The target is a DUF6966 domain-containing protein from Xanthomonadaceae.

Target sequence: MDDRAAQLDELIRELSALCDLLARDSACEWRRHFVSCLHQAEALTDNPLDQQSLNLLSGSVMSVFGGMGSFNDYVPFKHGRLIAGMEALDEASGRVHEAALALRVIAVRD

Starting minibinder sequence: SYKELFEAIRRRLKAVEKYGGYDFGEIPSAERHSKEEILAYLREMEKEPGFSENMKEAIRAVIRLVEAD

Backbone model:
């Protein structure tokens, strides 16, 4: 199995899991971004993979993982309380980032 | 409880450090620091201009919960 295809499948699984978690917060602005990334990733599975398309997908996913004001600044908080069912947010977020990074840093050894 | 909400904030601050290249110093934990230490820390963090309103609201909520405790 092509390593890049397996890595893309992993990212799709992780994006889907994160989108499902974020759906519990109807006010979460970040879900729309990750749904867009998920659709982009799914579209790539229908075509021959090329590294430029994988790098663009990885960049789109990773673009919101940053400092203050980024997705990392989001707390699943509503009505003075943590939103129930979103306890896995930090782990799911990390898995998405790691899967996206794997696509970008696939080393070409010569 | 304030401890749960604070720990959620703490995890997000750690992610901000990791992915954004920030250094917030020693971030207190609900297991190892008193509510007074956590309150003092959060009052300083509330002043950070770059945090989202979502994060600031969560910080303020912990402050209110600690003050009411």

All structures and outcomes here were computed, with each effect judged by comparing predicted interfaces rather than by measurement.

The first mutant was Phe6Tyr/Met55Phe. In the starting binder, Phe6 in helix 1 had no lasting target contact, while Met55 in helix 3 rested against target Asp73 and Val75. With both edits included, the binder was predicted to outbind the start, and it became the parent, the base for further edits. Tyr6 stayed off the interface and Phe55 kept the same partners. Binder Val16 and Phe51 gained contact with target Asp73, and binder Gly50 formed a backbone hydrogen bond with target Gly69. The rigid ring may have seated this target loop better, though neither edit was tested alone.

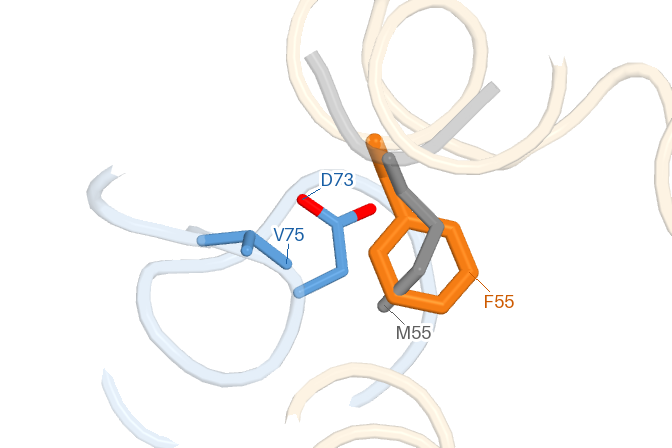
Met55Phe beside target Asp73 and Val75, with the old side chain gray, the new one orange and target residues blue. These views use one predicted model apiece and draw its polar contacts as dashes; the description keeps to bonds found in a majority of the models.

Leu5Val shortened a helix 1 residue that lay against target Phe77 and Leu82. Predicted binding strength was lower than for the parent. Valine still reached Phe77 but lost Leu82, suggesting that leucine's length was needed to span this hydrophobic patch.

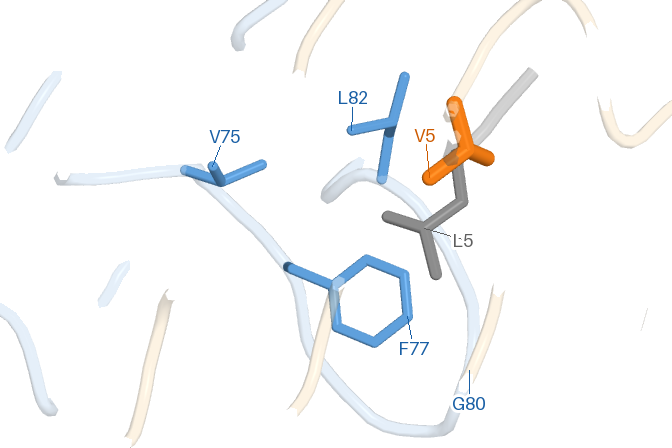
Leu5Val with target Val75, Phe77, Gly80 and Leu82.

Phe55Glu put an acid in place of the ring covering target Asp73 and Val75. Its computed effect on binding was strongly unfavorable. Glu55 lost Val75 and brought its negative charge close to Asp73, and the backbone bond to target Gly69 disappeared. Charge repulsion and lost hydrophobic contact probably both contributed.

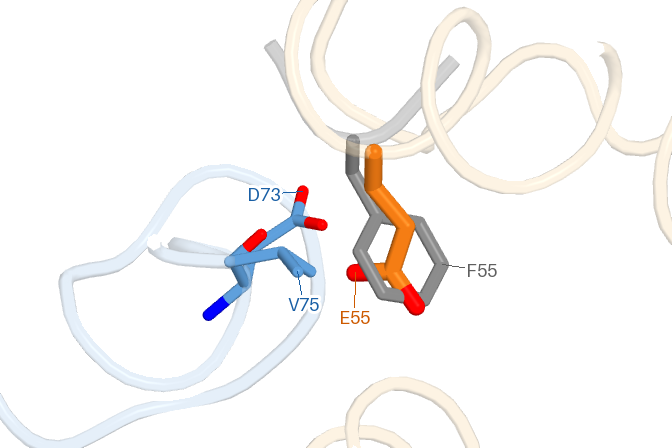
Phe55Glu with target Asp73 and Val75.

Val16Ser/Asn54Thr changed a helix 1 valine nestled among target Gly67, Mэт68, Asn72 and Asp73, and a helix 3 asparagine hydrogen bonded to the backbone of target Val75. The modelled grip loosened sharply. Ser16 retained only Gly67, Thr54 made no stable contact, and binder Ser52 lost its side-chain bond to target Asp73. Either the smaller, polar serine or the missing amide could have been responsible.

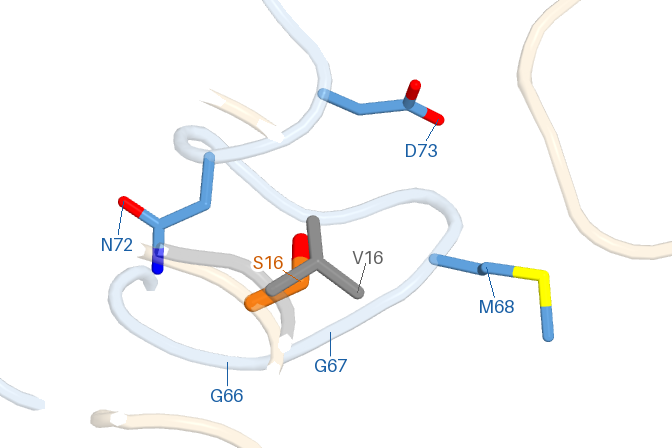
Val16Ser with target Gly66, Gly67, Met68, Asn72 and Asp73.

Ile9Val trimmed a helix 1 residue that only grazed target Val75. The prediction marked it as probably a better binder, and it became the parent. Val9 had no persistent target contact, so the contacts did not explain the gain.

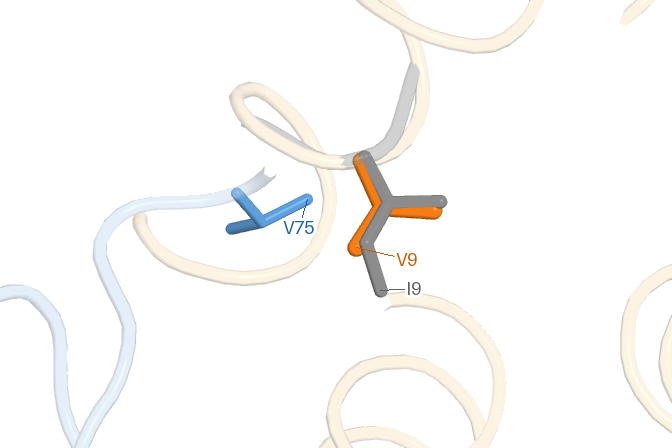
Ile9Val with target Val75.

Phe24Ile/Phe51Thr removed two aromatic rings from the binder's loops. Both had touched target Met68, and Phe51 also met target Asp73. With this pair in place, the binder was expected to track the parent closely, and the edits were not kept. Ile24 left the interface and Thr51 held only Met68, while binder Leu13, Met45 and Phe55 came into contact with that methionine. These substitute hydrophobic contacts may have offset the losses.

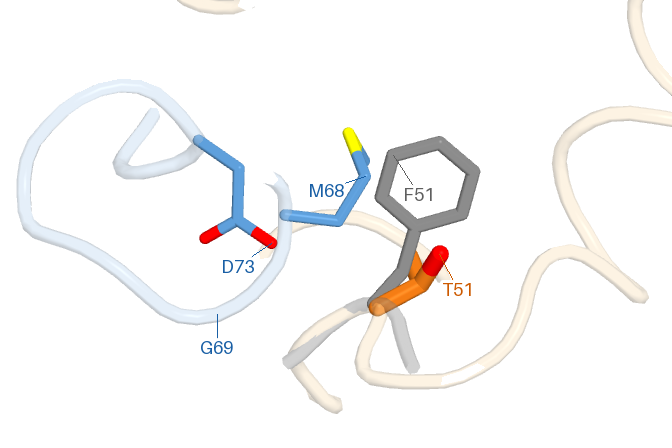
Phe51Thr with target Met68, Gly69 and Asp73.

Tyr22Glu replaced a loop tyrosine lying over target Gly67 and Met68. Computed binding strength seemed level with the parent, which was retained. Glu22 merely brushed Met68, suggesting that the ring's contacts contributed little in this parent.

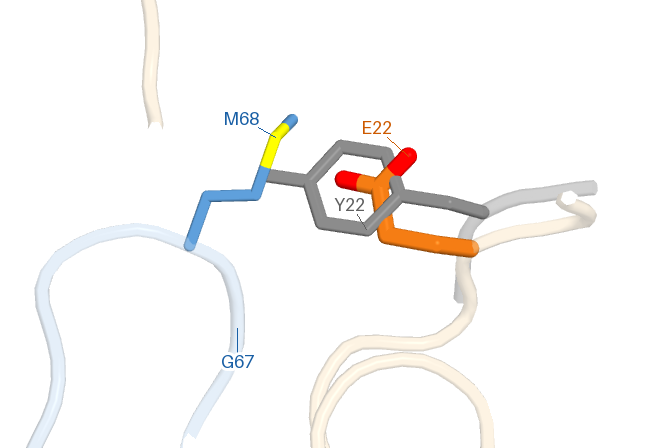
Tyr22Glu with target Gly67 and Met68.

Asn54Ser shortened the helix 3 side chain that bonded to the backbone of target Val75. The predicted effect on binding was unfavorable. Ser54, like Thr54 earlier, made no steady contact, probably because a short hydroxyl side chain could not reach as far as the amide.

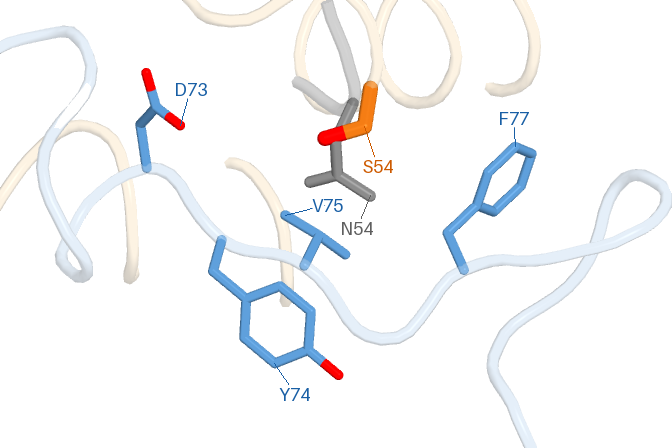
Asn54Ser with target Asp73, Tyr74, Val75 and Phe77.

Tyr22Leu exchanged the loop ring on target Gly67 and Met68 for an aliphatic side chain. The modelled grip neither tightened nor loosened, and the parent stayed. Leu22 touched only Met68, and binder Phe24 lost its contact with that residue. Position 22 again appeared tolerant.

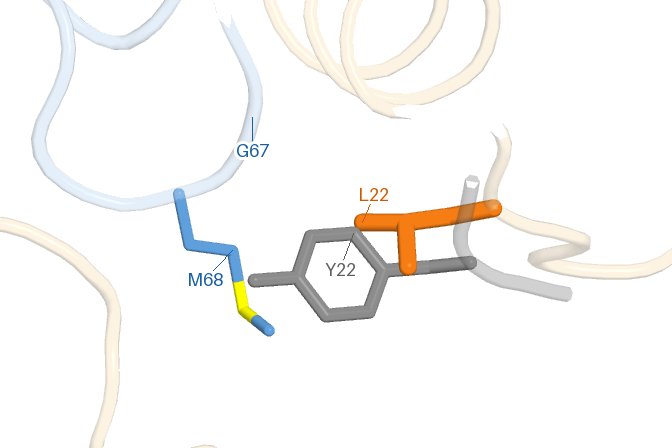
Tyr22Leu with target Gly67 and Met68.

Tyr22Leu/Ser52Asn combined that edit with a change to a loop serine whose backbone and side chain both hydrogen bonded to target Asp73. This mutant was predicted to be a far worse binder. Because Tyr22Leu alone had been neutral, Ser52Asn was the likely cause. Yet Asn52 kept the bonds to Asp73, touched target Gly69 and bonded to the backbone of target Ser70. The contacts did not explain the drop, although a larger side chain may have fitted poorly so close to the target loop.

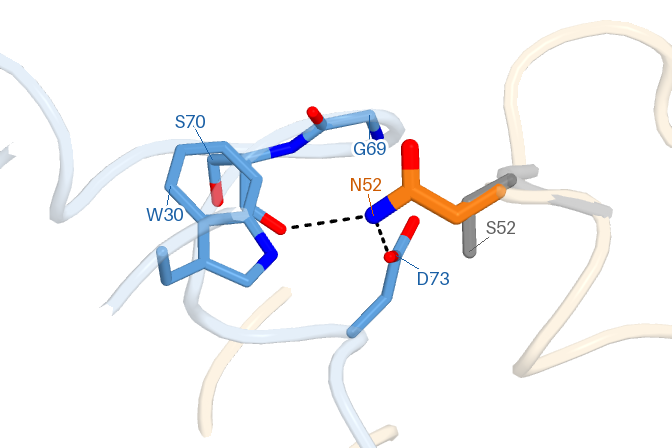
Ser52Asn with target Trp30, Gly69, Ser70 and Asp73.

Tyr19Pro/Ala30Phe altered a helix 1 tyrosine that leaned on target Phe65, Gly66 and His97, and a loop alanine with no regular target contact. Carrying both edits, the binder was predicted to outbind the parent, and it took the parent's place. Pro19 touched only Gly66, and Phe30 stayed off the interface. Elsewhere, binder Leu5 and Leu65 reached target Gly80, and binder Tyr22 bonded to the backbone of target Met68, while binder Val16 lost Met68. Proline near the end of the helix may have shifted how the binder sat, but its effect was not separated from that of Phe30.

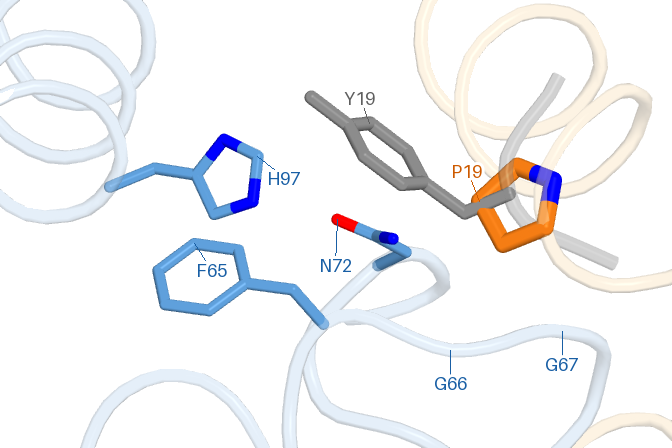
Tyr19Pro with target Phe65, Gly66, Gly67, Asn72 and His97.

Gly50Met/Ser52Tyr enlarged two loop residues, the glycine bonded backbone to backbone with target Gly69 and the serine bonded to target Asp73. Predicted binding strength fell far below the parent's. Met50 kept its backbone bond and touched target Met68. Tyr52 reached target Trp30, Gly69 and Ser70 but gave up Asp73, and binder Asn54 switched its bond from target Val75 to Phe77. The added surface apparently could not make up for the disturbed hydrogen bonds. This fitted a need for a small residue at 52, though Met50 may have shared the blame.

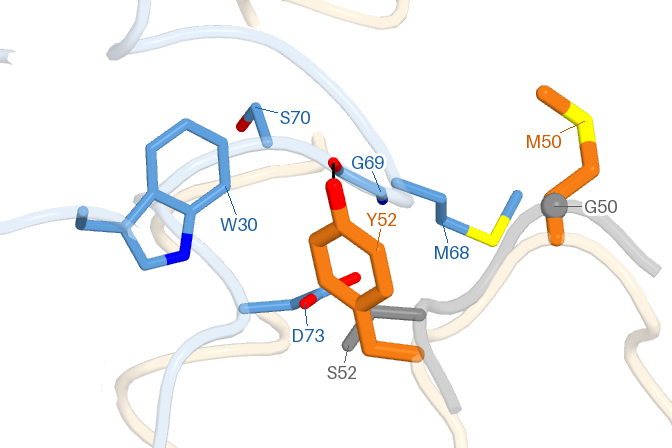
Ser52Tyr and Gly50Met with target Trp30, Met68, Gly69, Ser70 and Asp73.

Leu5Phe/Phe55Lys changed the helix 1 leucine on target Phe77, Gly80 and Leu82, and the helix 3 ring on target Asp73 and Val75. The computed effect on binding was severely unfavorable. The mutant could not be placed reliably on the target, so its contacts were unknown. Lysine might seem a partner for Asp73, but together with Phe55Glu the result suggested that position 55 suited neither charge. Crowding by Phe5 was also possible.

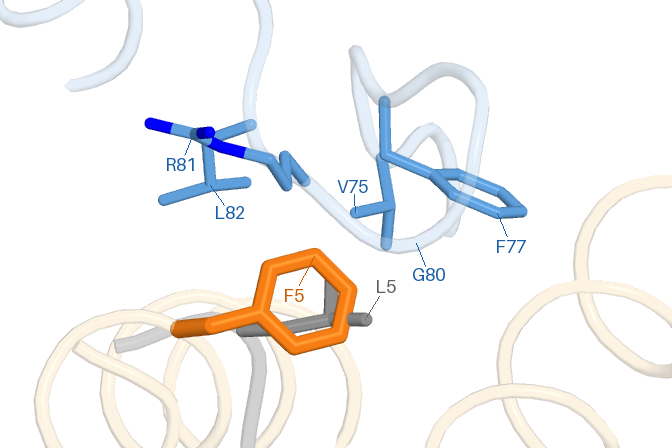
Leu5Phe, laid onto the parent's pose, with target Val75, Phe77, Gly80, Arg81 and Leu82.

Glu48Ala/Asn54His replaced a loop glutamate touching target Met68 and the asparagine bonded to the backbone of target Val75. The predicted grip loosened greatly. Ala48 lost its contact, while His54 kept the bond and pressed against target Tyr74 and Phe77. Binder Leu5 and Leu65 both lost target Gly80. The bulkier ring may have nudged the binder out of place, though the loss of Glu48 could also have mattered.

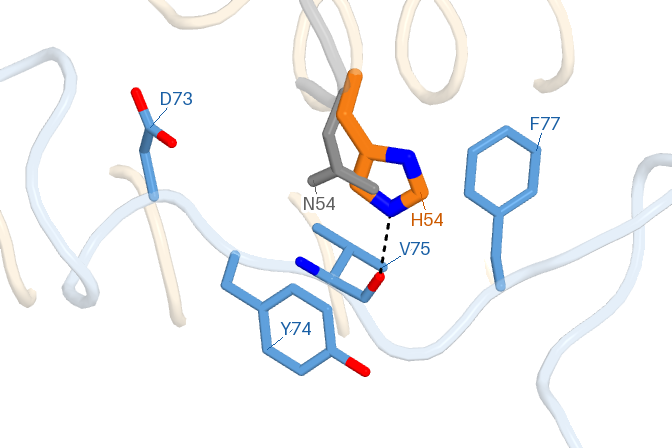
Asn54His with target Asp73, Tyr74, Val75 and Phe77.

Pro19Tyr/Phe55Met restored two starting residues, replacing the proline on target Gly66 and the ring on target Asp73 and Val75. The prediction pointed to a much worse binder. Tyr19 regained target Phe65 and His97, and Met55 kept the ring's partners. Binder Arg12 rearranged along target Phe71 to Tyr74, and binder Leu5 lost target Gly80. Since binder Tyr6 and Phe30 were still present, the result implied that Pro19, Phe55 or both mattered in their own right.

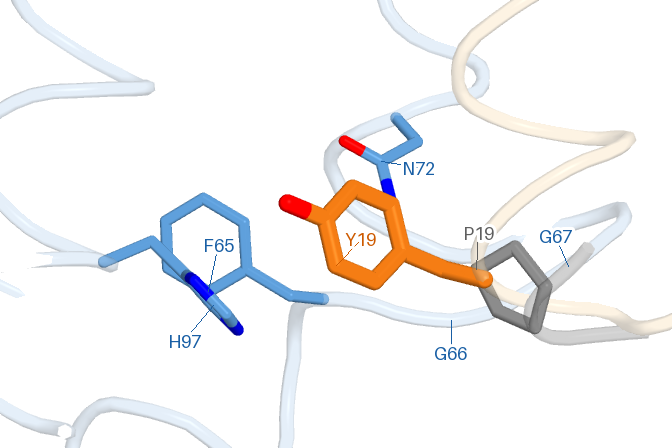
Pro19Tyr with target Phe65, Gly66, Gly67, Asn72 and His97.

Tyr22Met/Glu57Ile changed the loop tyrosine, which covered target Gly67 and Met68 and now also bonded to the Met68 backbone, and a helix 3 glutamate against target Phe77. With these edits, the binder was expected to underperform the parent. Met22 touched Met68 without the bond, Ile57 stayed on Phe77, and binder Glu48 lost target Met68. Tyr22 may have become more valuable once it made the hydrogen bond, which it lacked when earlier replacements were neutral, but Glu57Ile could not be ruled out.

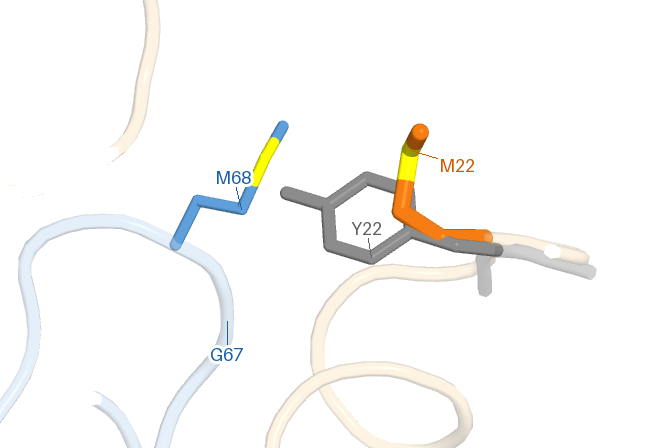
Tyr22Met with target Gly67 and Met68.

The best design was Phe6Tyr/Ile9Val/Tyr19Pro/Ala30Phe/Met55Phe. It was predicted to bind far better than the start, with a confidently modelled interface.

Final sequence: SYKELYEAVRRRLKAVEKPGGYDFGEIPSFERHSKEEILAYLREMEKEPGFSENFKEAIRAVIRLVEAD

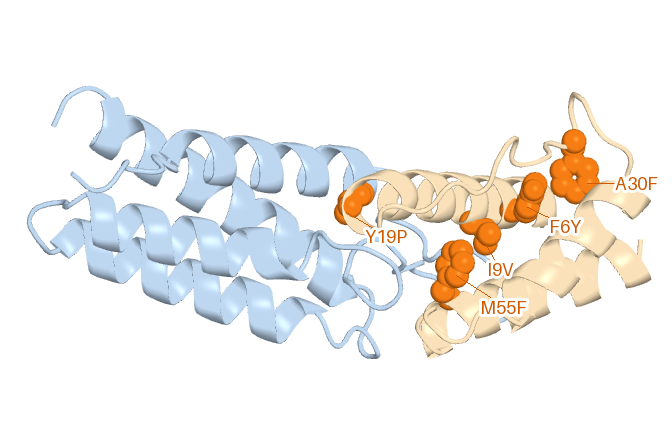
The final complex, with the target pale blue, the binder pale orange and side chains that differ from the start as orange spheres.

Overall, the predictions favored a binder fitted closely to the target loop running from Gly66 to Leu82. Its polar anchors were a small Ser52 bonded to target Asp73, an Asn54 amide reaching the backbone of target Val75, and the Gly50 backbone paired with target Gly69. Around them, the preferred side chains were nonpolar: phenylalanine at 55 over target Asp73 and Val75, leucine at 5 spanning target Phe77 and Leu82, and probably valine at 16. Proline at 19 was favored, though only tested in pairs, and valine at 9 helped for no evident reason. Binder Arg11 and Arg12 formed salt bridges with target Asp90 but were never varied.

The binder's rings around target Met68 were more forgiving, although Tyr22 may be worth keeping where it bonds to the backbone. The predictions argued against charge at binder position 55, larger residues at 52, and shorter ones at 5 or 54. They also gave no reason to chase added contact for its own sake, since several mutants with bulkier side chains reached new target residues and still fared far worse.